Replacements in a minibinder against a YbgC/FadM thioesterase

The binder covers a surface formed by a helix face, an exposed strand and neighbouring loops on its target, a YbgC/FadM family acyl-CoA thioesterase from Gammaproteobacteria. The third strand of this 93-residue minibinder pairs with that target strand. All structures and outcomes here are computed, and none has been confirmed by experiment.

Target sequence: MQGIVYYANYLKYLERARTEYFRFAGFEQGELIEKQGIAFAVRAIKVDYLKPAKFNDELLVITKVAEVKGASLIFHQTIVRAHSKHEIINKAVIKVACLDAQSMKVKAIPTLMIEQLT

Starting binder sequence: RAEEAVESIKEILREELKGAKEVELYLRRVDDDEDVLELNLGVRLDDGKIEFVTLVLPLDDEEVEEVIEEAKEALRELAEEEGIEVEIEVEEQ

Predicted structure:
Amino acid sequence: MQGIVYYANYLKYLERARTEYFRFAGFEQGELIEKQGIAFAVRAIKVDYLKPAKFNDELLVITKVAEVKGASLIFHQTIVRAHSKHEIINKAVIKVACLDAQSMKVKAIPTLMIEQLT
Amino acid sequence: RAEEAVESIKEILREELKGAKEVELYLRRVDDDEDVLELNLGVRLDDGKIEFVTLVLPLDDEEVEEVIEEAKEALRELAEEEGIEVEIEVEEQ
């Protein structure tokens, strides 16, 4: 049992990849809260666990924004074995909502931000 | 193990740099309850689309420094061959 990646670790890989996606697009979470008054929060996660990975495996996480719906982003993320990209470990669909940082109510994603994220 | 990781990095770089105009590489050491190096490669294409991949490499502390150094060299060499400007950052958590 200790030779396989625990499913909670997959969630960590997926979450860190989304954080770095935002950073690459020009958005750091602390600055979004402080300077723009918005935060992003996960609203829903669906993960299909198709094959186990071993802890020695080299993995590739592919991250895409599949859809923008006013106040939410839909991420599609896939984890594959790095040396066999046809070997899918899991597929994930993650809905992330844009919120007002103070009220935590749903807020539209700024248009300029949408342009950088897609 | 380090050699295998370097080869994986080179393979991904060659595949993802094709057609790229702007590339950013983040090398991120994760210090939580796992020993992994995460290499994040973000590519913005001419049409504005983002292609983003993260290579998760199970490496210990001694292997990580060797792999980081070779990854930087590989990226600079391939980017020069393709005429692409690159940004390399190394962050630890």

Each trial alters the running best, initially the starting binder, and is compared with it. Residues belong to the binder unless marked as the target's.

Trial 1. What is the likely effect of G48N with F52R?

Result: Likely a large loss in binding. F52 rests against target E20, Y21 and F24 and pairs its backbone with target T63, while G48 only grazes target T118. The altered binder cannot be placed reliably, so its contacts are unknown. A charge may suit this aromatic patch poorly, but the replacements are not separated.

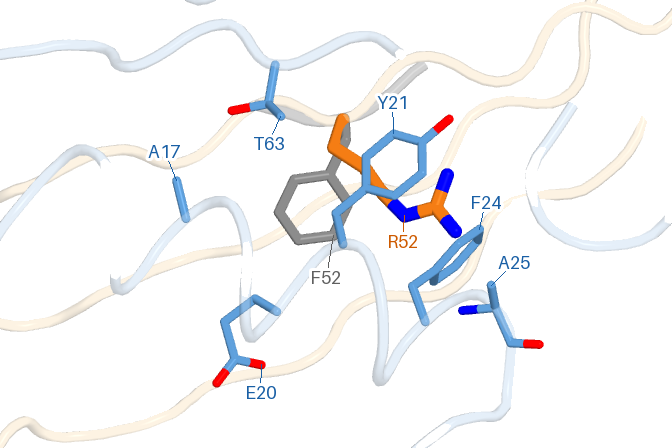
F52R near target E20, Y21, F24 and T63, with the old side chain gray, the new one orange and target residues blue. Throughout, dashed lines are the polar contacts of just the one model drawn; the description keeps to bonds found in a majority of the models.

Trial 2. Is binding worse or better with E4Q and D33A?

Result: Neither; predicted binding is about the same. Q4 lies against target E58 without the like charge of E4, while A33 gives up a salt bridge to target K12. The effects may cancel, or both may be small.

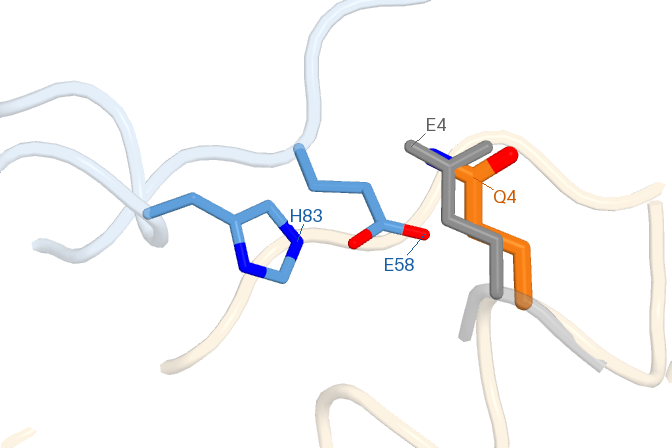
E4Q beside target E58 and H83.

Trial 3. Is there reason to worry that G42M might wreck binding?

Result: No, it seems to leave modelled binding alone. Methionine on the second strand packs against target F24, which glycine scarcely reaches. Contacts elsewhere come and go, with no evident net benefit.

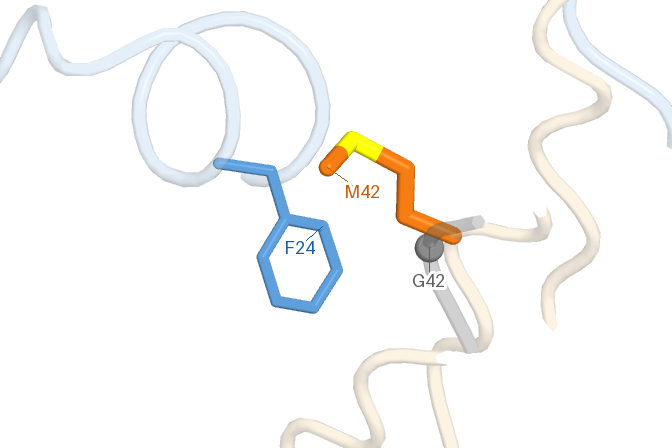
G42M beside target F24.

Trial 4. Could E34R strengthen binding?

Result: No, binding likely stays level. Loop residue E34 skims target N9, K12, Y13 and R16. Arginine hydrogen-bonds to target Y13 and the backbone of target F55, and also leans on the latter. Ordering a long, flexible side chain may offset those gains.

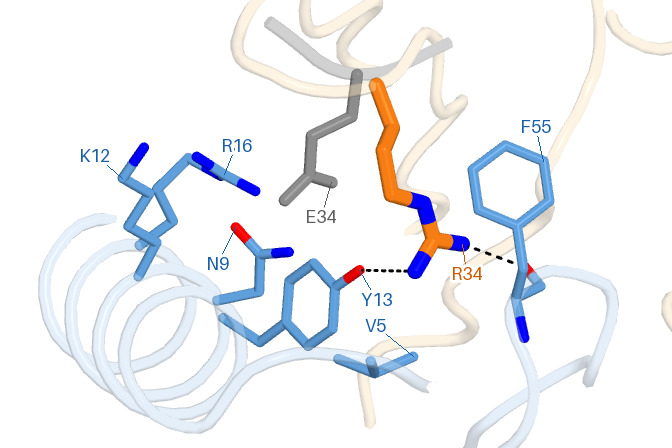
E34R among target N9, K12, Y13, R16 and F55.

Trial 5. Does P58N leave binding intact?

Result: Yes, it is predicted to be essentially untouched. Proline on the third strand sits against target N56, D57 and E58. Asparagine instead meets target F55 and hydrogen-bonds to its backbone, apparently an even trade.

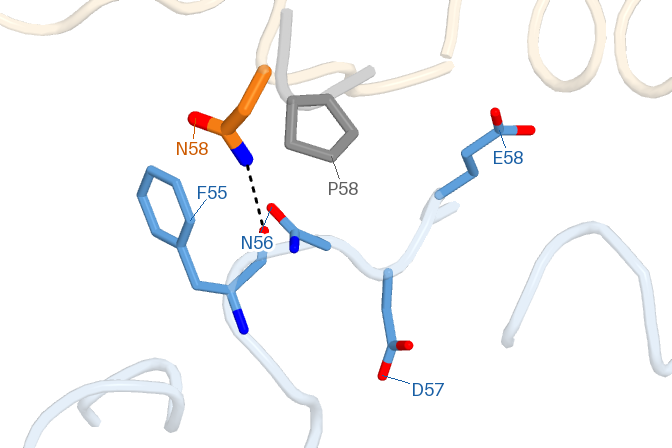
P58N with target F55, N56, D57 and E58.

Trial 6. If E11Q were made, would binding suffer?

Result: No, it is expected to hold steady. E11, on the first helix, only brushes target H83, and glutamine finds no lasting partner, so little seems to be at stake.

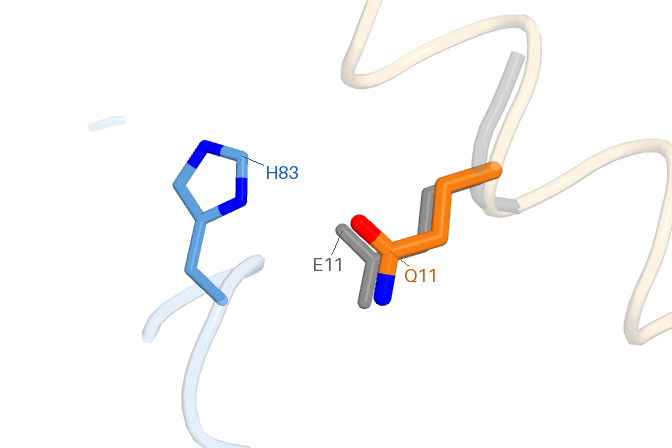
E11Q near target H83.

Trial 7. What is the likely effect of V56A?

Result: Likely a gain in binding, and this becomes the running best. Alanine keeps the packing against target Y13 and the backbone hydrogen bond with target L59, but gives up valine's packing on the latter. Elsewhere, Y26 gains contact with target E20, while R1 and E91 lose polar contacts. A smaller side chain may let the paired strands settle more comfortably.

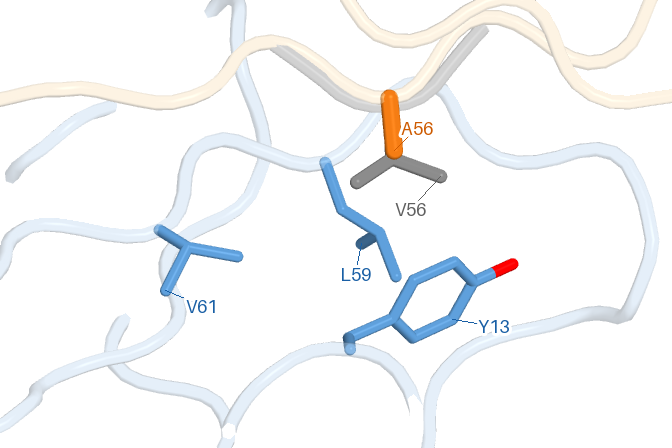
V56A with target Y13, L59 and V61.

Trial 8. Is binding worse or better with K49L?

Result: Far worse in the prediction, so K49 stays. Lysine and leucine alike make only glancing contact with target T118. A hydrogen bond from E34 to target N9 disappears, but the contacts do not explain so large a drop.

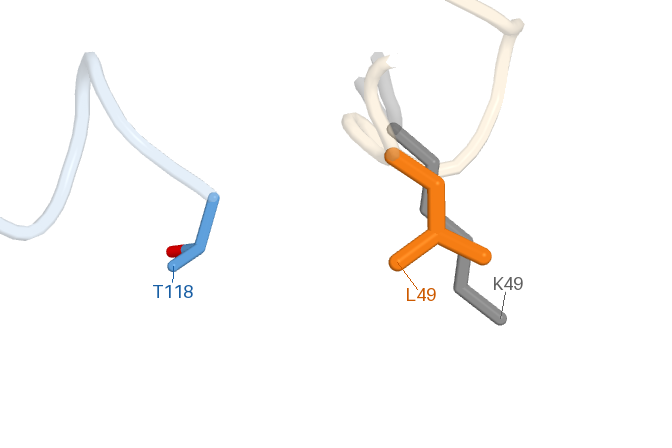
K49L near target T118.

Trial 9. Should A5G with F52L raise concern about binding?

Result: Yes, binding is predicted to worsen. Leucine keeps the backbone bond to target T63 and the packing on target E20 and Y21, but exchanges target F24 for target A17. Position 5 remains marginal to the interface. Either the missing aromatic ring or a helix loosened by glycine could be responsible.

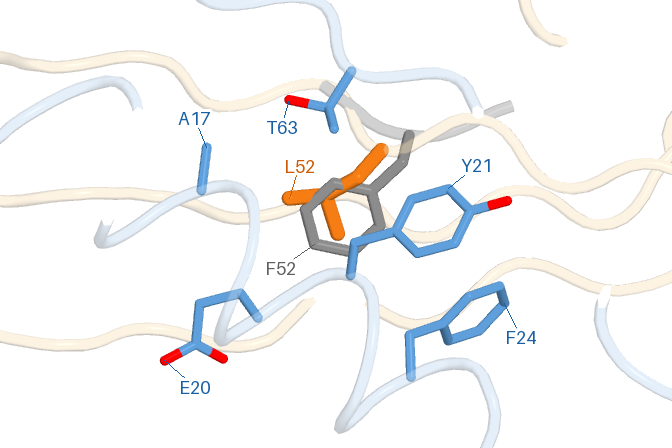
F52L among target A17, E20, Y21, F24 and T63.

Trial 10. Could S8T with E22R boost binding?

Result: No, the pair likely reduces it sharply. S8, on the first helix, hydrogen-bonds to target E58 and H83, whereas T8 here hardly reaches target A82 and H83. Position 22 has no stable target contact before or after, and A56 loses its packing on target Y13. This trial alone cannot assign the loss to either replacement.

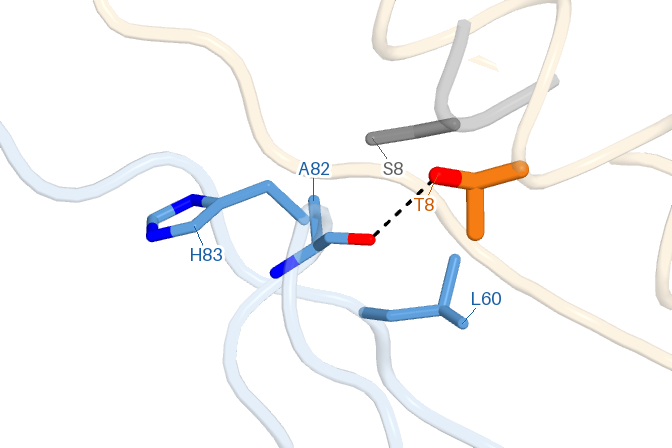
S8T near target L60, A82 and H83, with the old binder laid onto the new pose.

Trial 11. Do E24I and E38M leave binding intact?

Result: No, they greatly impair predicted binding. Position 24 lies against target F24 either way. M38 packs against target Y13 and R16 but cannot form the salt bridge that E38 makes with that arginine. Losing this charge pairing is a plausible cause, though E24I may contribute.

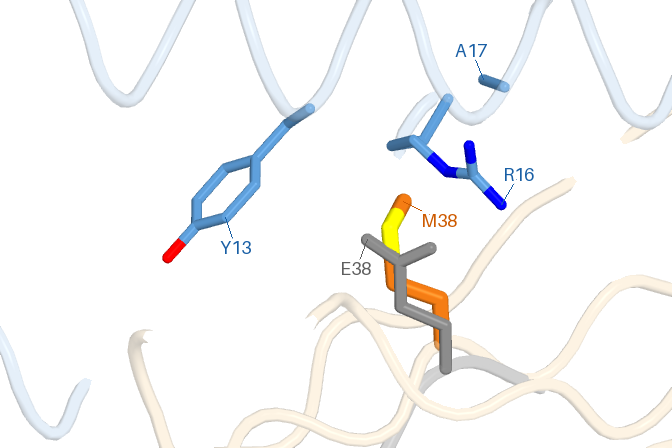
E38M with target Y13, R16 and A17.

Trial 12. If S8T and R29K were made, would binding suffer?

Result: No, computed binding improves, and both join V56A in the running best. This time threonine retains serine's hydrogen bonds to target E58 and H83 and also packs against both, as its extra methyl group might allow. Neither R29 nor K29 holds a target contact. The contacts point toward T8, but neither replacement is tested alone.

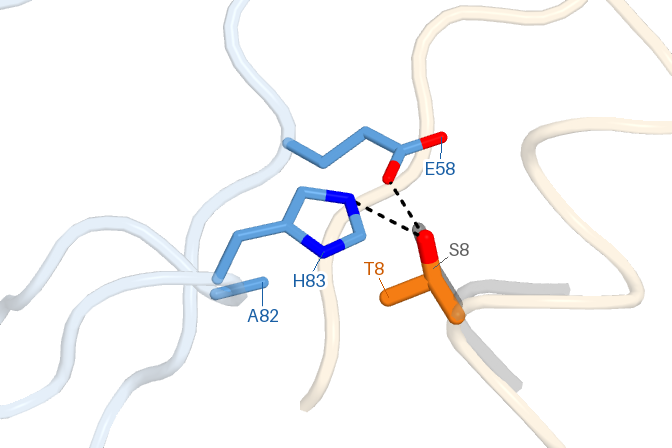
S8T with target E58, A82 and H83.

Trial 13. What is the likely effect of P58F?

Result: Likely a large loss in binding. Phenylalanine keeps proline's contacts with target N56 and D57, but both position 58 and T8 stop packing against target E58. Since asparagine is tolerated here in the starting binder, the ring's bulk seems a likelier problem than the absence of proline.

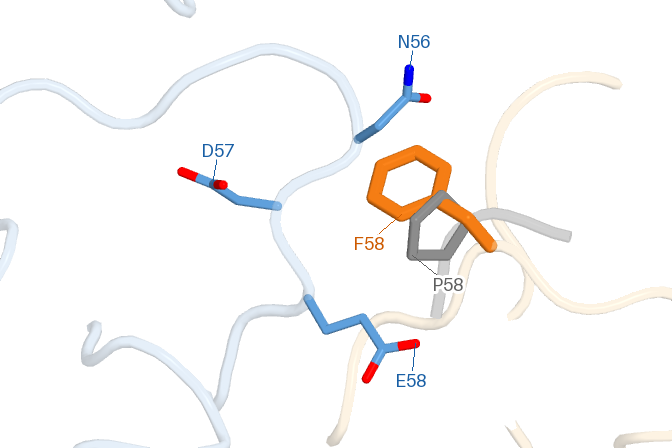
P58F beside target N56, D57 and E58.

Trial 14. Is binding worse or better with E22R alone?

Result: Far worse, as modelled. Neither side chain at this first-strand position engages the target, so direct contacts offer no explanation. Elsewhere, E11, Y26 and D33 lose contacts with target H83, E20 and K12, respectively. The charge reversal may act indirectly, and it could also account for the loss in trial 10.

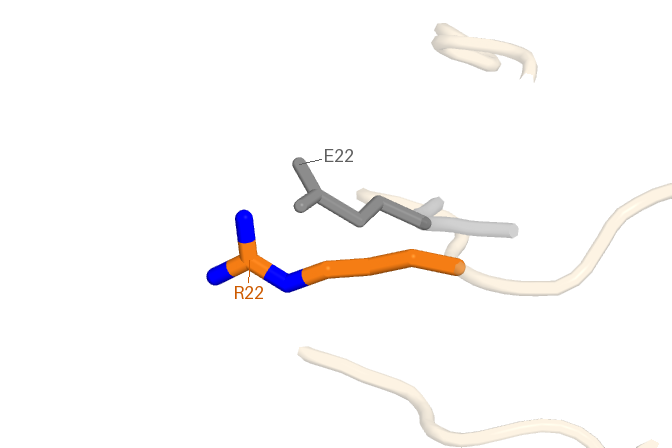
E22R, with no target residue close enough to be drawn.

Trial 15. Is there cause to fear for binding with A56V and P58F?

Result: Yes, it is predicted to worsen greatly. Valine keeps alanine's contacts with target Y13 and L59. F58 now lies against target Y13, F55, D57 and L59, leaving target N56 and E58, while T8 loses its packing. Reaching more hydrophobic residues does not appear to make the ring a good fit.

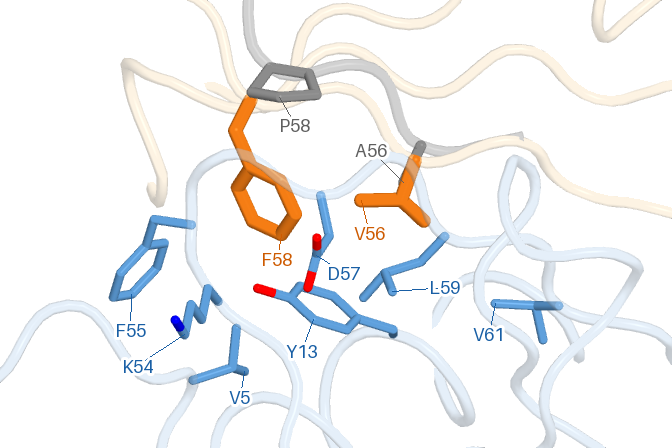
P58F and A56V among target Y13, F55, D57, L59 and V61.

Trial 16. Could A56V alone strengthen binding?

Result: No, it likely weakens it greatly, and the running best stands. Both side chains meet target Y13, and the backbone bond to target L59 persists. However, E11, D33 and V53 lose contacts with target H83, K12 and I62, respectively. Together with trial 7, this suggests that branched valine shifts how the binder sits.

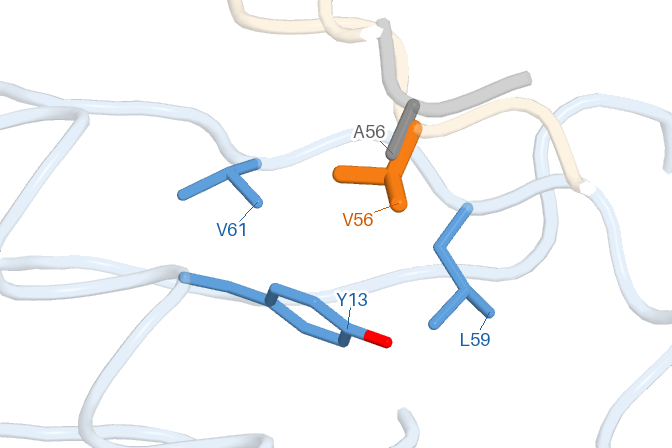
A56V with target Y13, L59 and V61.

The best design overall comes from trial 12 and carries S8T, R29K and V56A. It is predicted to bind far better than the starting binder, with a confidently modelled interface.

Final binder sequence: RAEEAVETIKEILREELKGAKEVELYLRKVDDDEDVLELNLGVRLDDGKIEFVTLALPLDDEEVEEVIEEAKEALRELAEEEGIEVEIEVEEQ

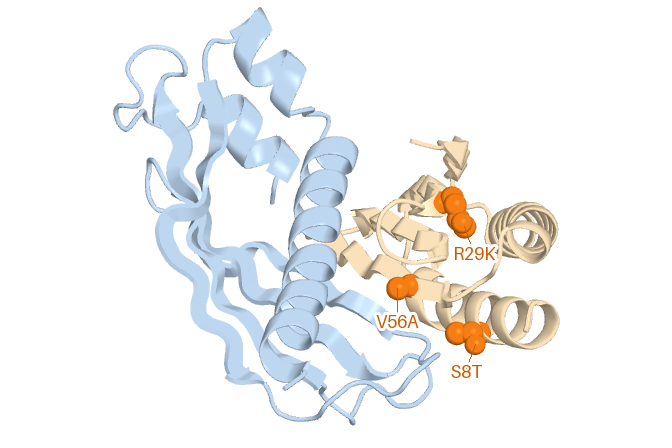
The final complex, with the target pale blue, the binder pale orange and the side chains that differ from the start as orange spheres.

For this target, the predictions favor a binder strand whose backbone at positions 52, 54 and 56 pairs with target T63, V61 and L59. Along it they favor small alanine at 56, against target Y13, and probably an aromatic ring at 52, against target Y21 and F24. Hydrophobic I50 shares that patch, while V53 and L55 cover target L60. Position 58 accepts proline or, in the starting binder, asparagine.

Around this strand, the favored design places threonine at 8, offering a hydroxyl and some packing to target E58 and H83, and matches charges through E38 with target R16 and R28 with target E20. The support for positions 8, 38 and 52 comes only from paired replacements, and R28 is never varied. The predictions argue against valine at 56, phenylalanine at 58, and both E22R and K49L, even though those last two positions make little or no contact with the target.